Researcher: We're working against a 2'-5' RNA ligase family protein from Actinomycetes.
Target sequence: MTSGGHSVLVVPVPELEPFVRGRWVHYLPSWLSHDPTFTHAHITALAPYLPRPTAADLARVAGVAAATTPFDYVLREVAELPDGFLHAPPEPVEPFVALTHALWEAFPQCPPYAGEYDVAPHVTLDQRSDLVSARSTRALLGDLLPARCRADRLELHWYEEGNCHVVVDWKLG
Starting binder, our first parent sequence: MRFSFKDLTNFDFEEFIDFIDREDLTREELDAIRFFAAFILISQGGGKSYTKKEKEEILRRLYRK

The predicted pose of the binder on its target:
Amino acid sequence: MTSGGHSVLVVPVPELEPFVRGRWVHYLPSWLSHDPTFTHAHITALAPYLPRPTAADLARVAGVAAATTPFDYVLREVAELPDGFLHAPPEPVEPFVALTHALWEAFPQCPPYAGEYDVAPHVTLDQRSDLVSARSTRALLGDLLPARCRADRLELHWYEEGNCHVVVDWKLG
Amino acid sequence: MRFSFKDLTNFDFEEFIDFIDREDLTREELDAIRFFAAFILISQGGGKSYTKKEKEEILRRLYRK
């Protein structure tokens, strides 16, 4: 059954939650999570993921998480993709790429971005319009950037209007 | 809003294009659909499976005023 939702494996980015959650309040209030453990700001590790993972699938994710050493990264800038999406790329990018590749190897049926885009780790912030630009978004972020972050968790999220929540979480390492 | 994003996640490409081409969408509705496209459709591959070309066309239409 198509449930109107989908699953994503993410690294949560609580340091940008005040901004990103605010964008959800502004644009998509019906999608806001009522799960207090759900962080709207994230870097996608693998999407889309399996809609109904089995216990064995989740054990394989746990194995990838356990094999991944936690790492530090910095979010410094707001960048714009050619399609007008505004995002914050992490520095360094390579550990996120490695995590995505490890998950893809474990789940060959889940190519990153359905095989349509290169792996480019990022935090989605907003999108361009007459009133929203990389410059104005950077200004709104203020002292939140640069953000010194640590990737130390992998989470399985369910995204559905009215029902966004954390399904399972794992420590990295 | 006069629509549910659950409905949008179930649209095929032609249904989505027909929906976003409606002349009666308000600015607030268009901004919400644009943000939905960025976070849900493109960043996460939510909704029906669209090809890269179909996603690019959706975005092109959404940014055309």
Structures and binding effects here are all computed, and no experiment has tested them. The first mutant carries the substitution L59M. Leu59 is on the binder's helix 4, against the target's Asp83 and Phe85. What happens?

Modeller: It is predicted to bind about as well as the parent sequence, which stays as it is. Leu59 packs on Asp83 in a loop and Phe85 in a strand, whereas Met59 packs on the target's Gln127 instead. Both side chains are nonpolar and similar in size, which may be why the swap costs little.

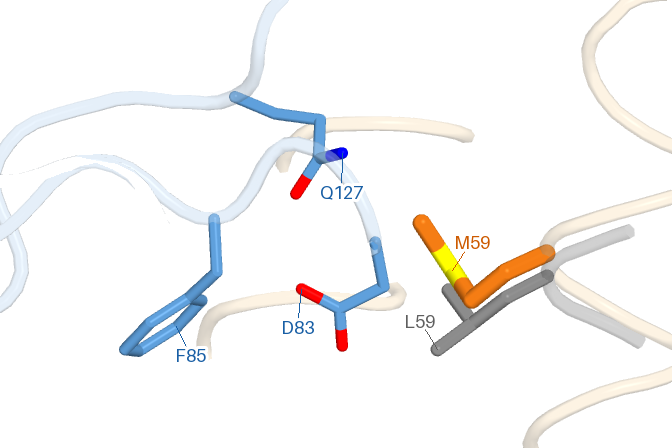
Close-up of L59M, with the old side chain gray, the new one orange, and target residues Asp83, Phe85 and Gln127 blue. Each close-up shows one of several predicted models, with close polar atoms joined by dashes; the discussion ignores those that don't recur across predictions.

Researcher: Next is F35Y on helix 3. Phe35 sits among the target's Arg23, Trp24, Tyr27, Leu28 and Asp126. Does a hydroxyl matter there?

Modeller: Hardly, by the prediction: the modelled interaction is about as strong as before, and Phe35 stays. Tyr35 packs on the same five target residues, though the binder's neighbouring Phe36 loses its packing on Leu28. Tyrosine keeps the aromatic ring, which probably preserves most of what phenylalanine offers.

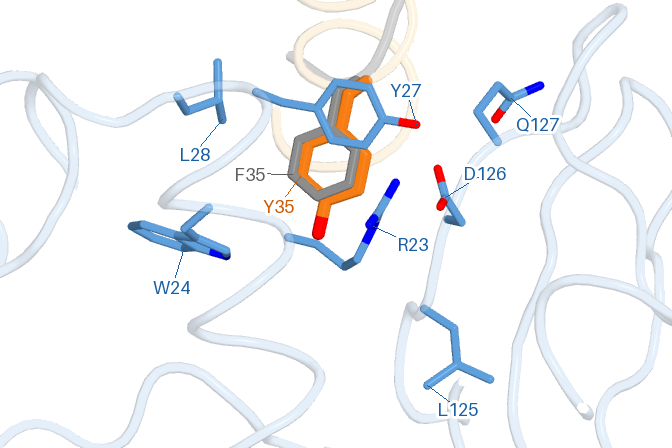
Close-up of F35Y with target residues Arg23, Trp24, Tyr27, Leu28, Leu125, Asp126 and Gln127.

Researcher: Now A38R, also on helix 3. Ala38 is a small side chain packed on the target's Phe85 and Gln127. What does a long, positively charged one do?

Modeller: Predicted binding stays about level, so Ala38 remains in the parent sequence. Arg38 keeps both packing contacts and adds a salt bridge to the target's Asp83 and a hydrogen bond to Gln127. Meanwhile, the binder's Leu59 loses its packing on Asp83. The new polar contacts may be offset by that loss and by the cost of pinning down a long, flexible side chain.

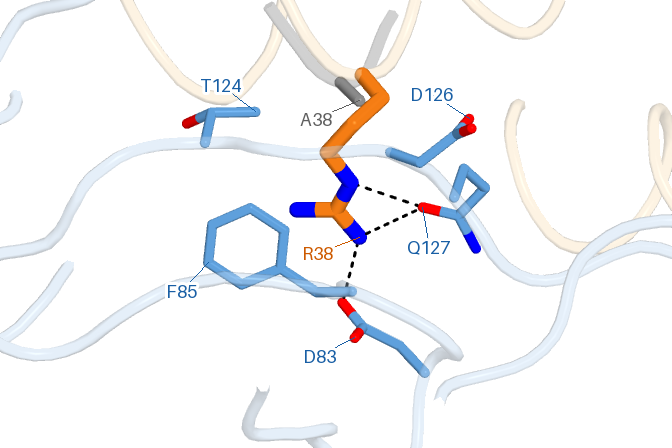
Close-up of A38R with target residues Asp83, Phe85, Thr124, Asp126 and Gln127.

Researcher: Then F5I, near the start of helix 1. Phe5 packs on the target's Leu28 and Trp31, and its backbone hydrogen-bonds to Glu161. Is a branched aliphatic enough?

Modeller: This mutant is predicted to bind worse, so Phe5 is kept. Ile5 still packs on Leu28 and Trp31, but the backbone hydrogen bond to Glu161 is gone, and the binder's Phe35 no longer packs on Asp126. Isoleucine is also smaller and lacks an aromatic ring, so it probably covers Trp31 less well.

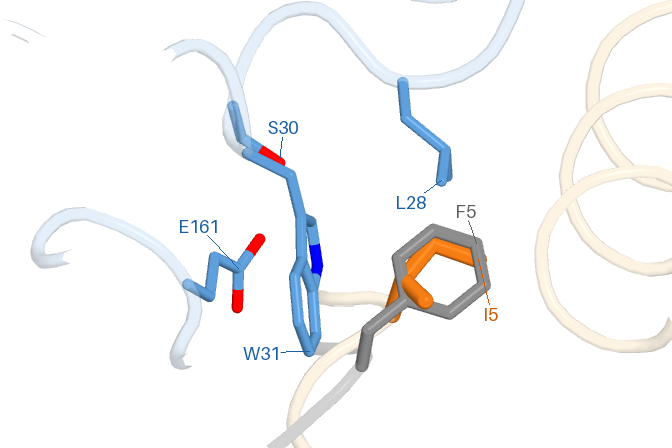
Close-up of F5I with target residues Leu28, Ser30, Trp31 and Glu161.

Researcher: Back to position 38, this time with A38Y. How does a large aromatic with a hydroxyl do there?

Modeller: The modelled interaction gets stronger, and A38Y is carried forward into the parent sequence. Ala38 packs on Phe85 and Gln127; Tyr38 packs on Phe85 and hydrogen-bonds to His87, a neighbouring strand residue of the target. Phe35 also shifts, gaining Gln127 while losing Arg23 and Trp24. A likely reason for the gain is that tyrosine pairs an aromatic surface for Phe85 with a polar group for His87.

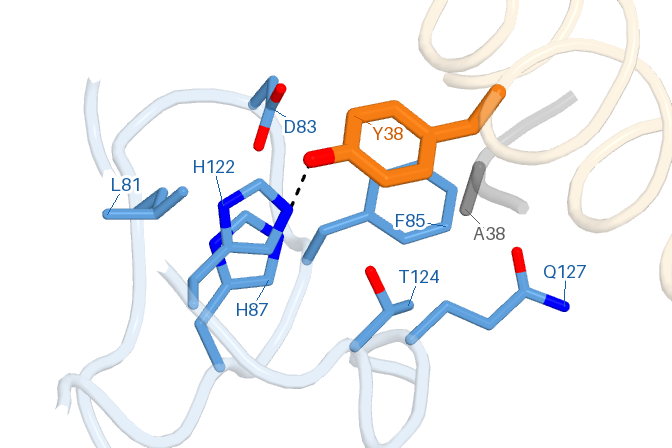
Close-up of A38Y with target residues Leu81, Asp83, Phe85, His87, His122, Thr124 and Gln127.

Researcher: With Tyr38 in place, consider Q44H at the end of helix 3. Gln44 hydrogen-bonds to the target's His6 and packs on His6, Val8 and Tyr159.

Modeller: Little changes in predicted binding, and Gln44 stays. His44 keeps all of those contacts and adds a hydrogen bond to the target's His42, while Phe35 loses its packing on Asp126. Histidine, like glutamine, is polar and can hydrogen-bond, which may be why it substitutes smoothly.

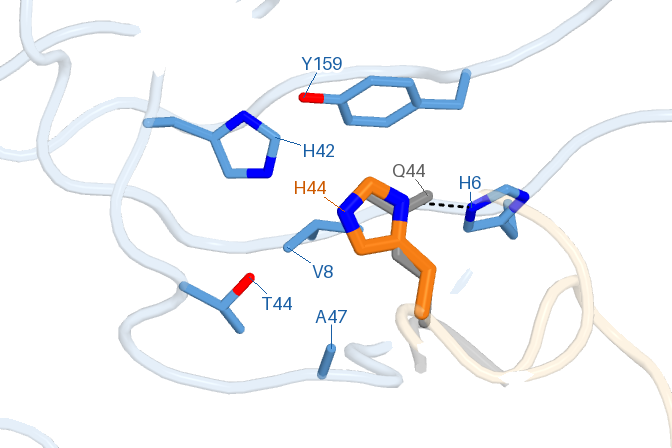
Close-up of Q44H with target residues His6, Val8, His42, Thr44, Ala47 and Tyr159.

Researcher: And F35L? Phe35 now packs on the target's Tyr27, Leu28, Asp126 and Gln127. Leucine is still hydrophobic.

Modeller: It is predicted to bind far worse, and the parent sequence keeps Phe35. The model can't place this mutant on the target with any confidence, so there are no new contacts to interpret. Since F35Y held its level in the earlier parent sequence, the aromatic ring seems to matter here more than hydrophobicity alone.

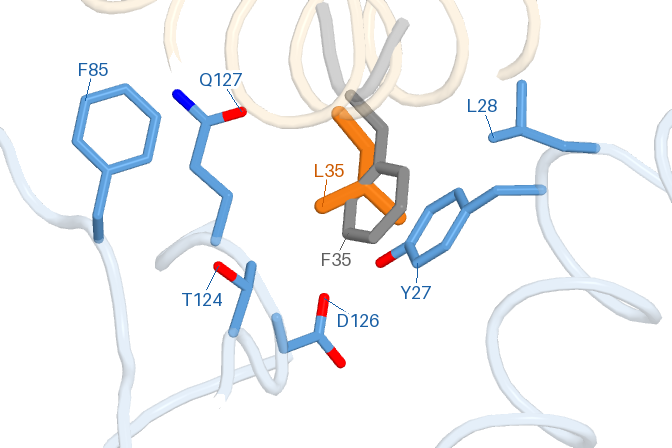
Close-up of F35L with target residues Tyr27, Leu28, Phe85, Thr124, Asp126 and Gln127.

Researcher: What about S43K on helix 3? Ser43 lies only loosely against the target's loop residues Ala47, Tyr113 and His122.

Modeller: Predicted binding is roughly unchanged, so Ser43 stays. Lys43 packs on Tyr113. Nearby, the binder's Ile42 gains packing on the target's Tyr117 while Lys52 loses it. The longer side chain finds a surface, but the exchange around Tyr117 may leave little net benefit.

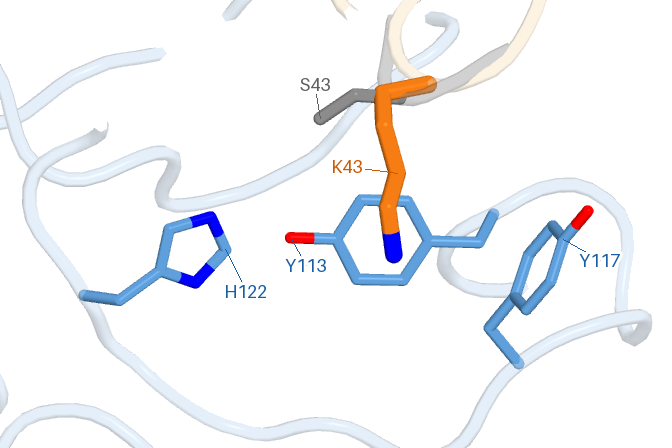
Close-up of S43K with target residues Tyr113, Tyr117 and His122.

Researcher: A32Y puts a big aromatic on helix 3, where Ala32 has only slight contact with the target's Tyr27 and Leu28. Does it fill space usefully?

Modeller: No, the modelled interaction gets far weaker, and Ala32 is retained. Tyr32 makes only slight contact with Tyr27, and the binder's Lys55 loses its salt bridge to the target's Glu116. Tyrosine's bulk may fit poorly at this spot.

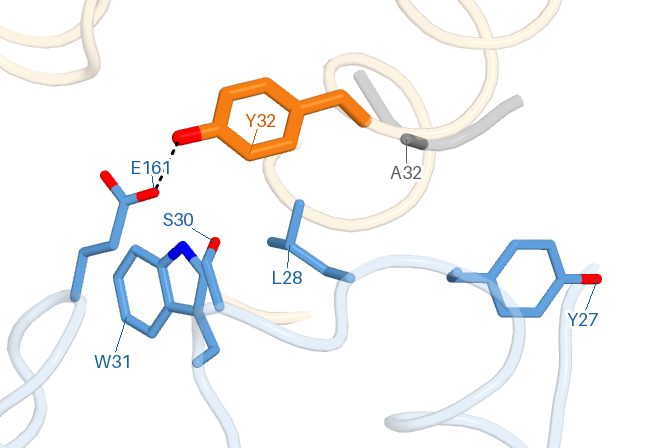
Close-up of A32Y with target residues Tyr27, Leu28, Ser30, Trp31 and Glu161.

Researcher: Does A32L, a smaller hydrophobic at the same position, behave the same way?

Modeller: It doesn't: this mutant is predicted to bind about as well as the parent sequence, which still keeps Ala32. Leu32 packs on the target's His26 and Tyr27. Arg34 gains packing on Phe85 and a side-chain hydrogen bond to the backbone of Asp83, but Phe5 loses its contacts with Glu161, and Asp31 its packing on Tyr27. Leucine is smaller than tyrosine, so it may be easier to accommodate.

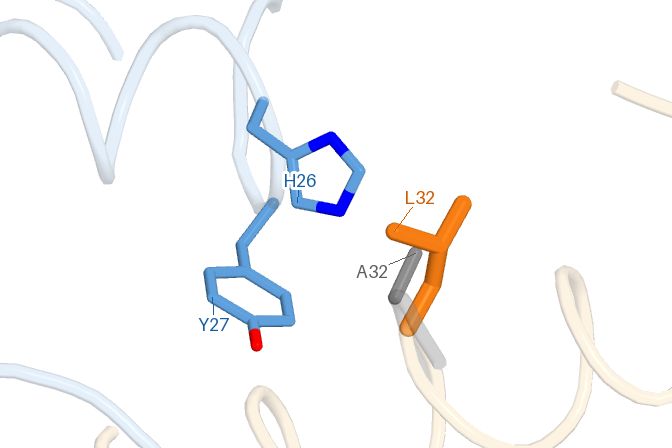
Close-up of A32L with target residues His26 and Tyr27.

Researcher: Let's return to position 44 with Q44D. Aspartate is polar too, but shorter and negatively charged.

Modeller: That one is predicted to bind far worse, so Gln44 stays. Asp44 still packs on Val8 and Tyr159 and hydrogen-bonds to the target's His42 and Thr44, yet both the packing and the hydrogen bond to His6 disappear. Phe35 also drops Asp126 and Gln127 while regaining Arg23 and Trp24. Aspartate's shorter reach may explain the loss of His6, which glutamine and histidine both contact.

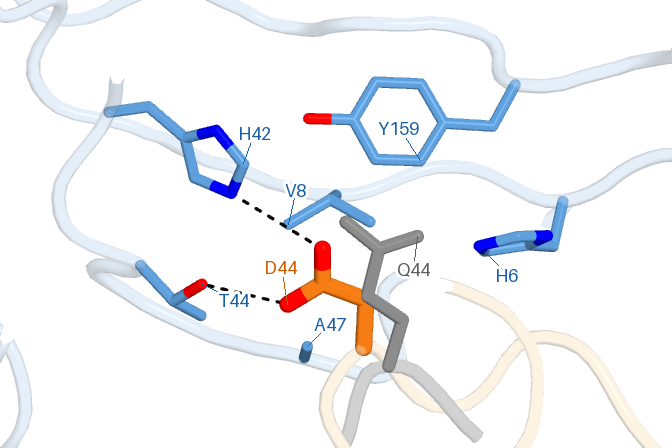
Close-up of Q44D with target residues His6, Val8, His42, Thr44, Ala47 and Tyr159.

Researcher: G45A is the smallest of changes, in the loop after helix 3. Gly45 just grazes the target's Pro48. Can it matter?

Modeller: Yes, a lot: the modelled interaction becomes far weaker, and Gly45 is kept. Ala45 actually gains packing on Pro48, while Arg34 loses its packing on Gln127. Those contacts don't account for so large a drop. Perhaps the loop needs glycine's flexibility, but the model doesn't show this directly.

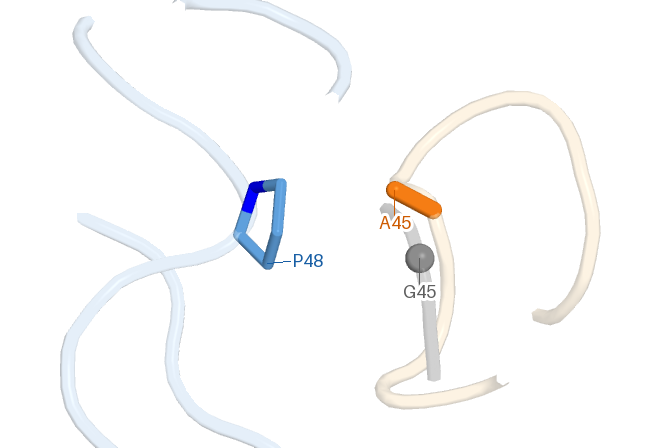
Close-up of G45A with target residue Pro48.

Researcher: Next, R34N on helix 3, which removes a positive charge. Arg34 packs on the target's Gln127.

Modeller: Predicted binding holds steady, and Arg34 stays. Asn34 packs on both Phe85 and Gln127 and hydrogen-bonds to Gln127, while Phe39 gains packing on the target's Thr124. The shorter side chain is still polar, which suits Gln127 and may make up for the lost charge.

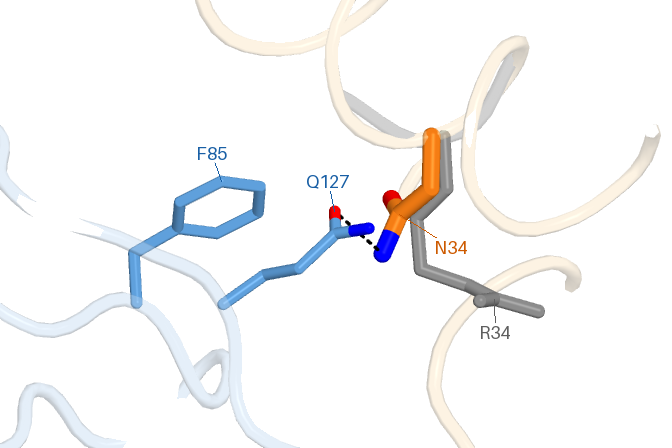
Close-up of R34N with target residues Phe85 and Gln127.

Researcher: Y38I tests the residue adopted earlier, trading Tyr38 for a branched aliphatic. What becomes of Phe85 and His87?

Modeller: Both contacts vanish, and the mutant is predicted to bind worse, so Tyr38 stays. Ile38 packs on Gln127 instead. Elsewhere, Ser43 gains a hydrogen bond to Thr124 and Gln44 one to His42, but Asp31 loses its backbone hydrogen bond to Gln127. Isoleucine has neither an aromatic ring nor a polar group, which fits the loss.

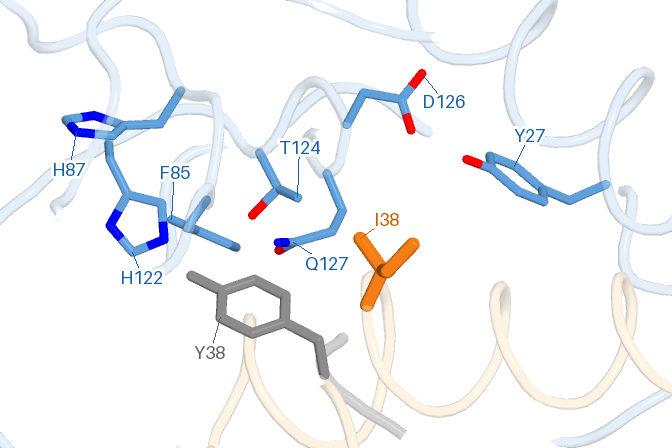
Close-up of Y38I with target residues Tyr27, Phe85, His87, His122, Thr124, Asp126 and Gln127.

Researcher: E56T is on helix 4, where Glu56 is barely in reach of the target's Tyr117. Does losing its charge change anything?

Modeller: Not noticeably; predicted binding is about the same, and Glu56 remains. Thr56 has no steady contact with the target. Because Glu56 contributes so little contact to begin with, there is probably little to lose.

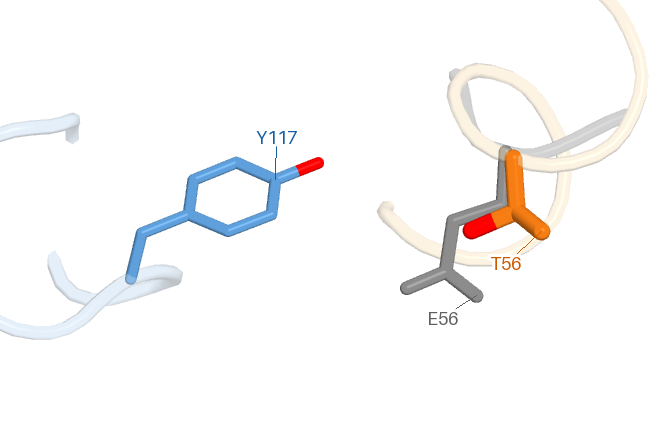
Close-up of E56T with target residue Tyr117.

Researcher: Now T9Q on helix 1. Thr9 lies lightly against the target's Gly4 and Trp31. Is a longer polar side chain any different?

Modeller: It is predicted to bind better, and T9Q joins A38Y in the parent sequence. The contacts don't clearly explain why, since Gln9 touches Gly4 and Trp31 as lightly as Thr9 does. Elsewhere, Arg34 and Phe35 gain packing on Phe85, and Leu59 on Asp83. Against that, Phe5 and Lys6 lose their backbone hydrogen bonds to Glu161, and Lys52 its side-chain bond to the backbone of Glu116.

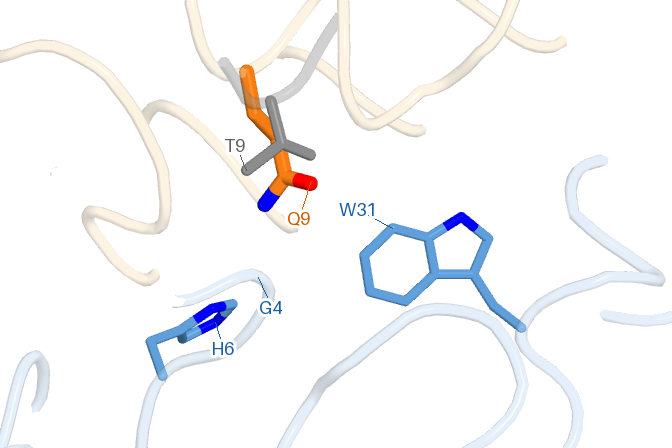
Close-up of T9Q with target residues Gly4, His6 and Trp31.

Researcher: Which design stands at the end?

Modeller: The overall best is the starting binder with A38Y and T9Q, predicted to bind far better than the start.
Final sequence: MRFSFKDLQNFDFEEFIDFIDREDLTREELDAIRFFAYFILISQGGGKSYTKKEKEEILRRLYRK

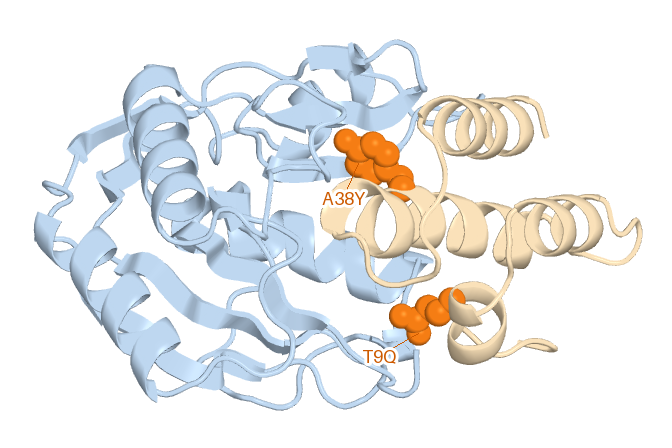
The whole final complex, with the target pale blue, the binder pale orange, and the side chains that differ from the start shown as orange spheres.

Researcher: So what does this target want from a binder?

Modeller: The predictions favor an aromatic-rich helix 3 laid across the target's Trp24–Trp31 helix region and its Phe85 and Gln127 strands. Position 35 needs an aromatic ring: tyrosine is tolerated, leucine is not. Position 5 on helix 1 favors phenylalanine over isoleucine beside Leu28 and Trp31. Phe36, Phe39 and Ile40 add hydrophobic packing in the final model, though no substitution tests them.

Position 38 favors tyrosine, which serves both Phe85 and His87; alanine and isoleucine are predicted to do worse, and arginine shows no gain over alanine. Position 44 wants a polar side chain that reaches His6, such as glutamine or histidine, rather than aspartate. On helix 4, Lys55 suits the acidic Glu116, again untested by substitution.

Avoid tyrosine at position 32, though leucine is tolerated, and leave Gly45 alone. Positions 34, 43, 56 and 59 look forgiving of the single changes tried. Glutamine at position 9 is favored too, but for reasons the contacts leave open.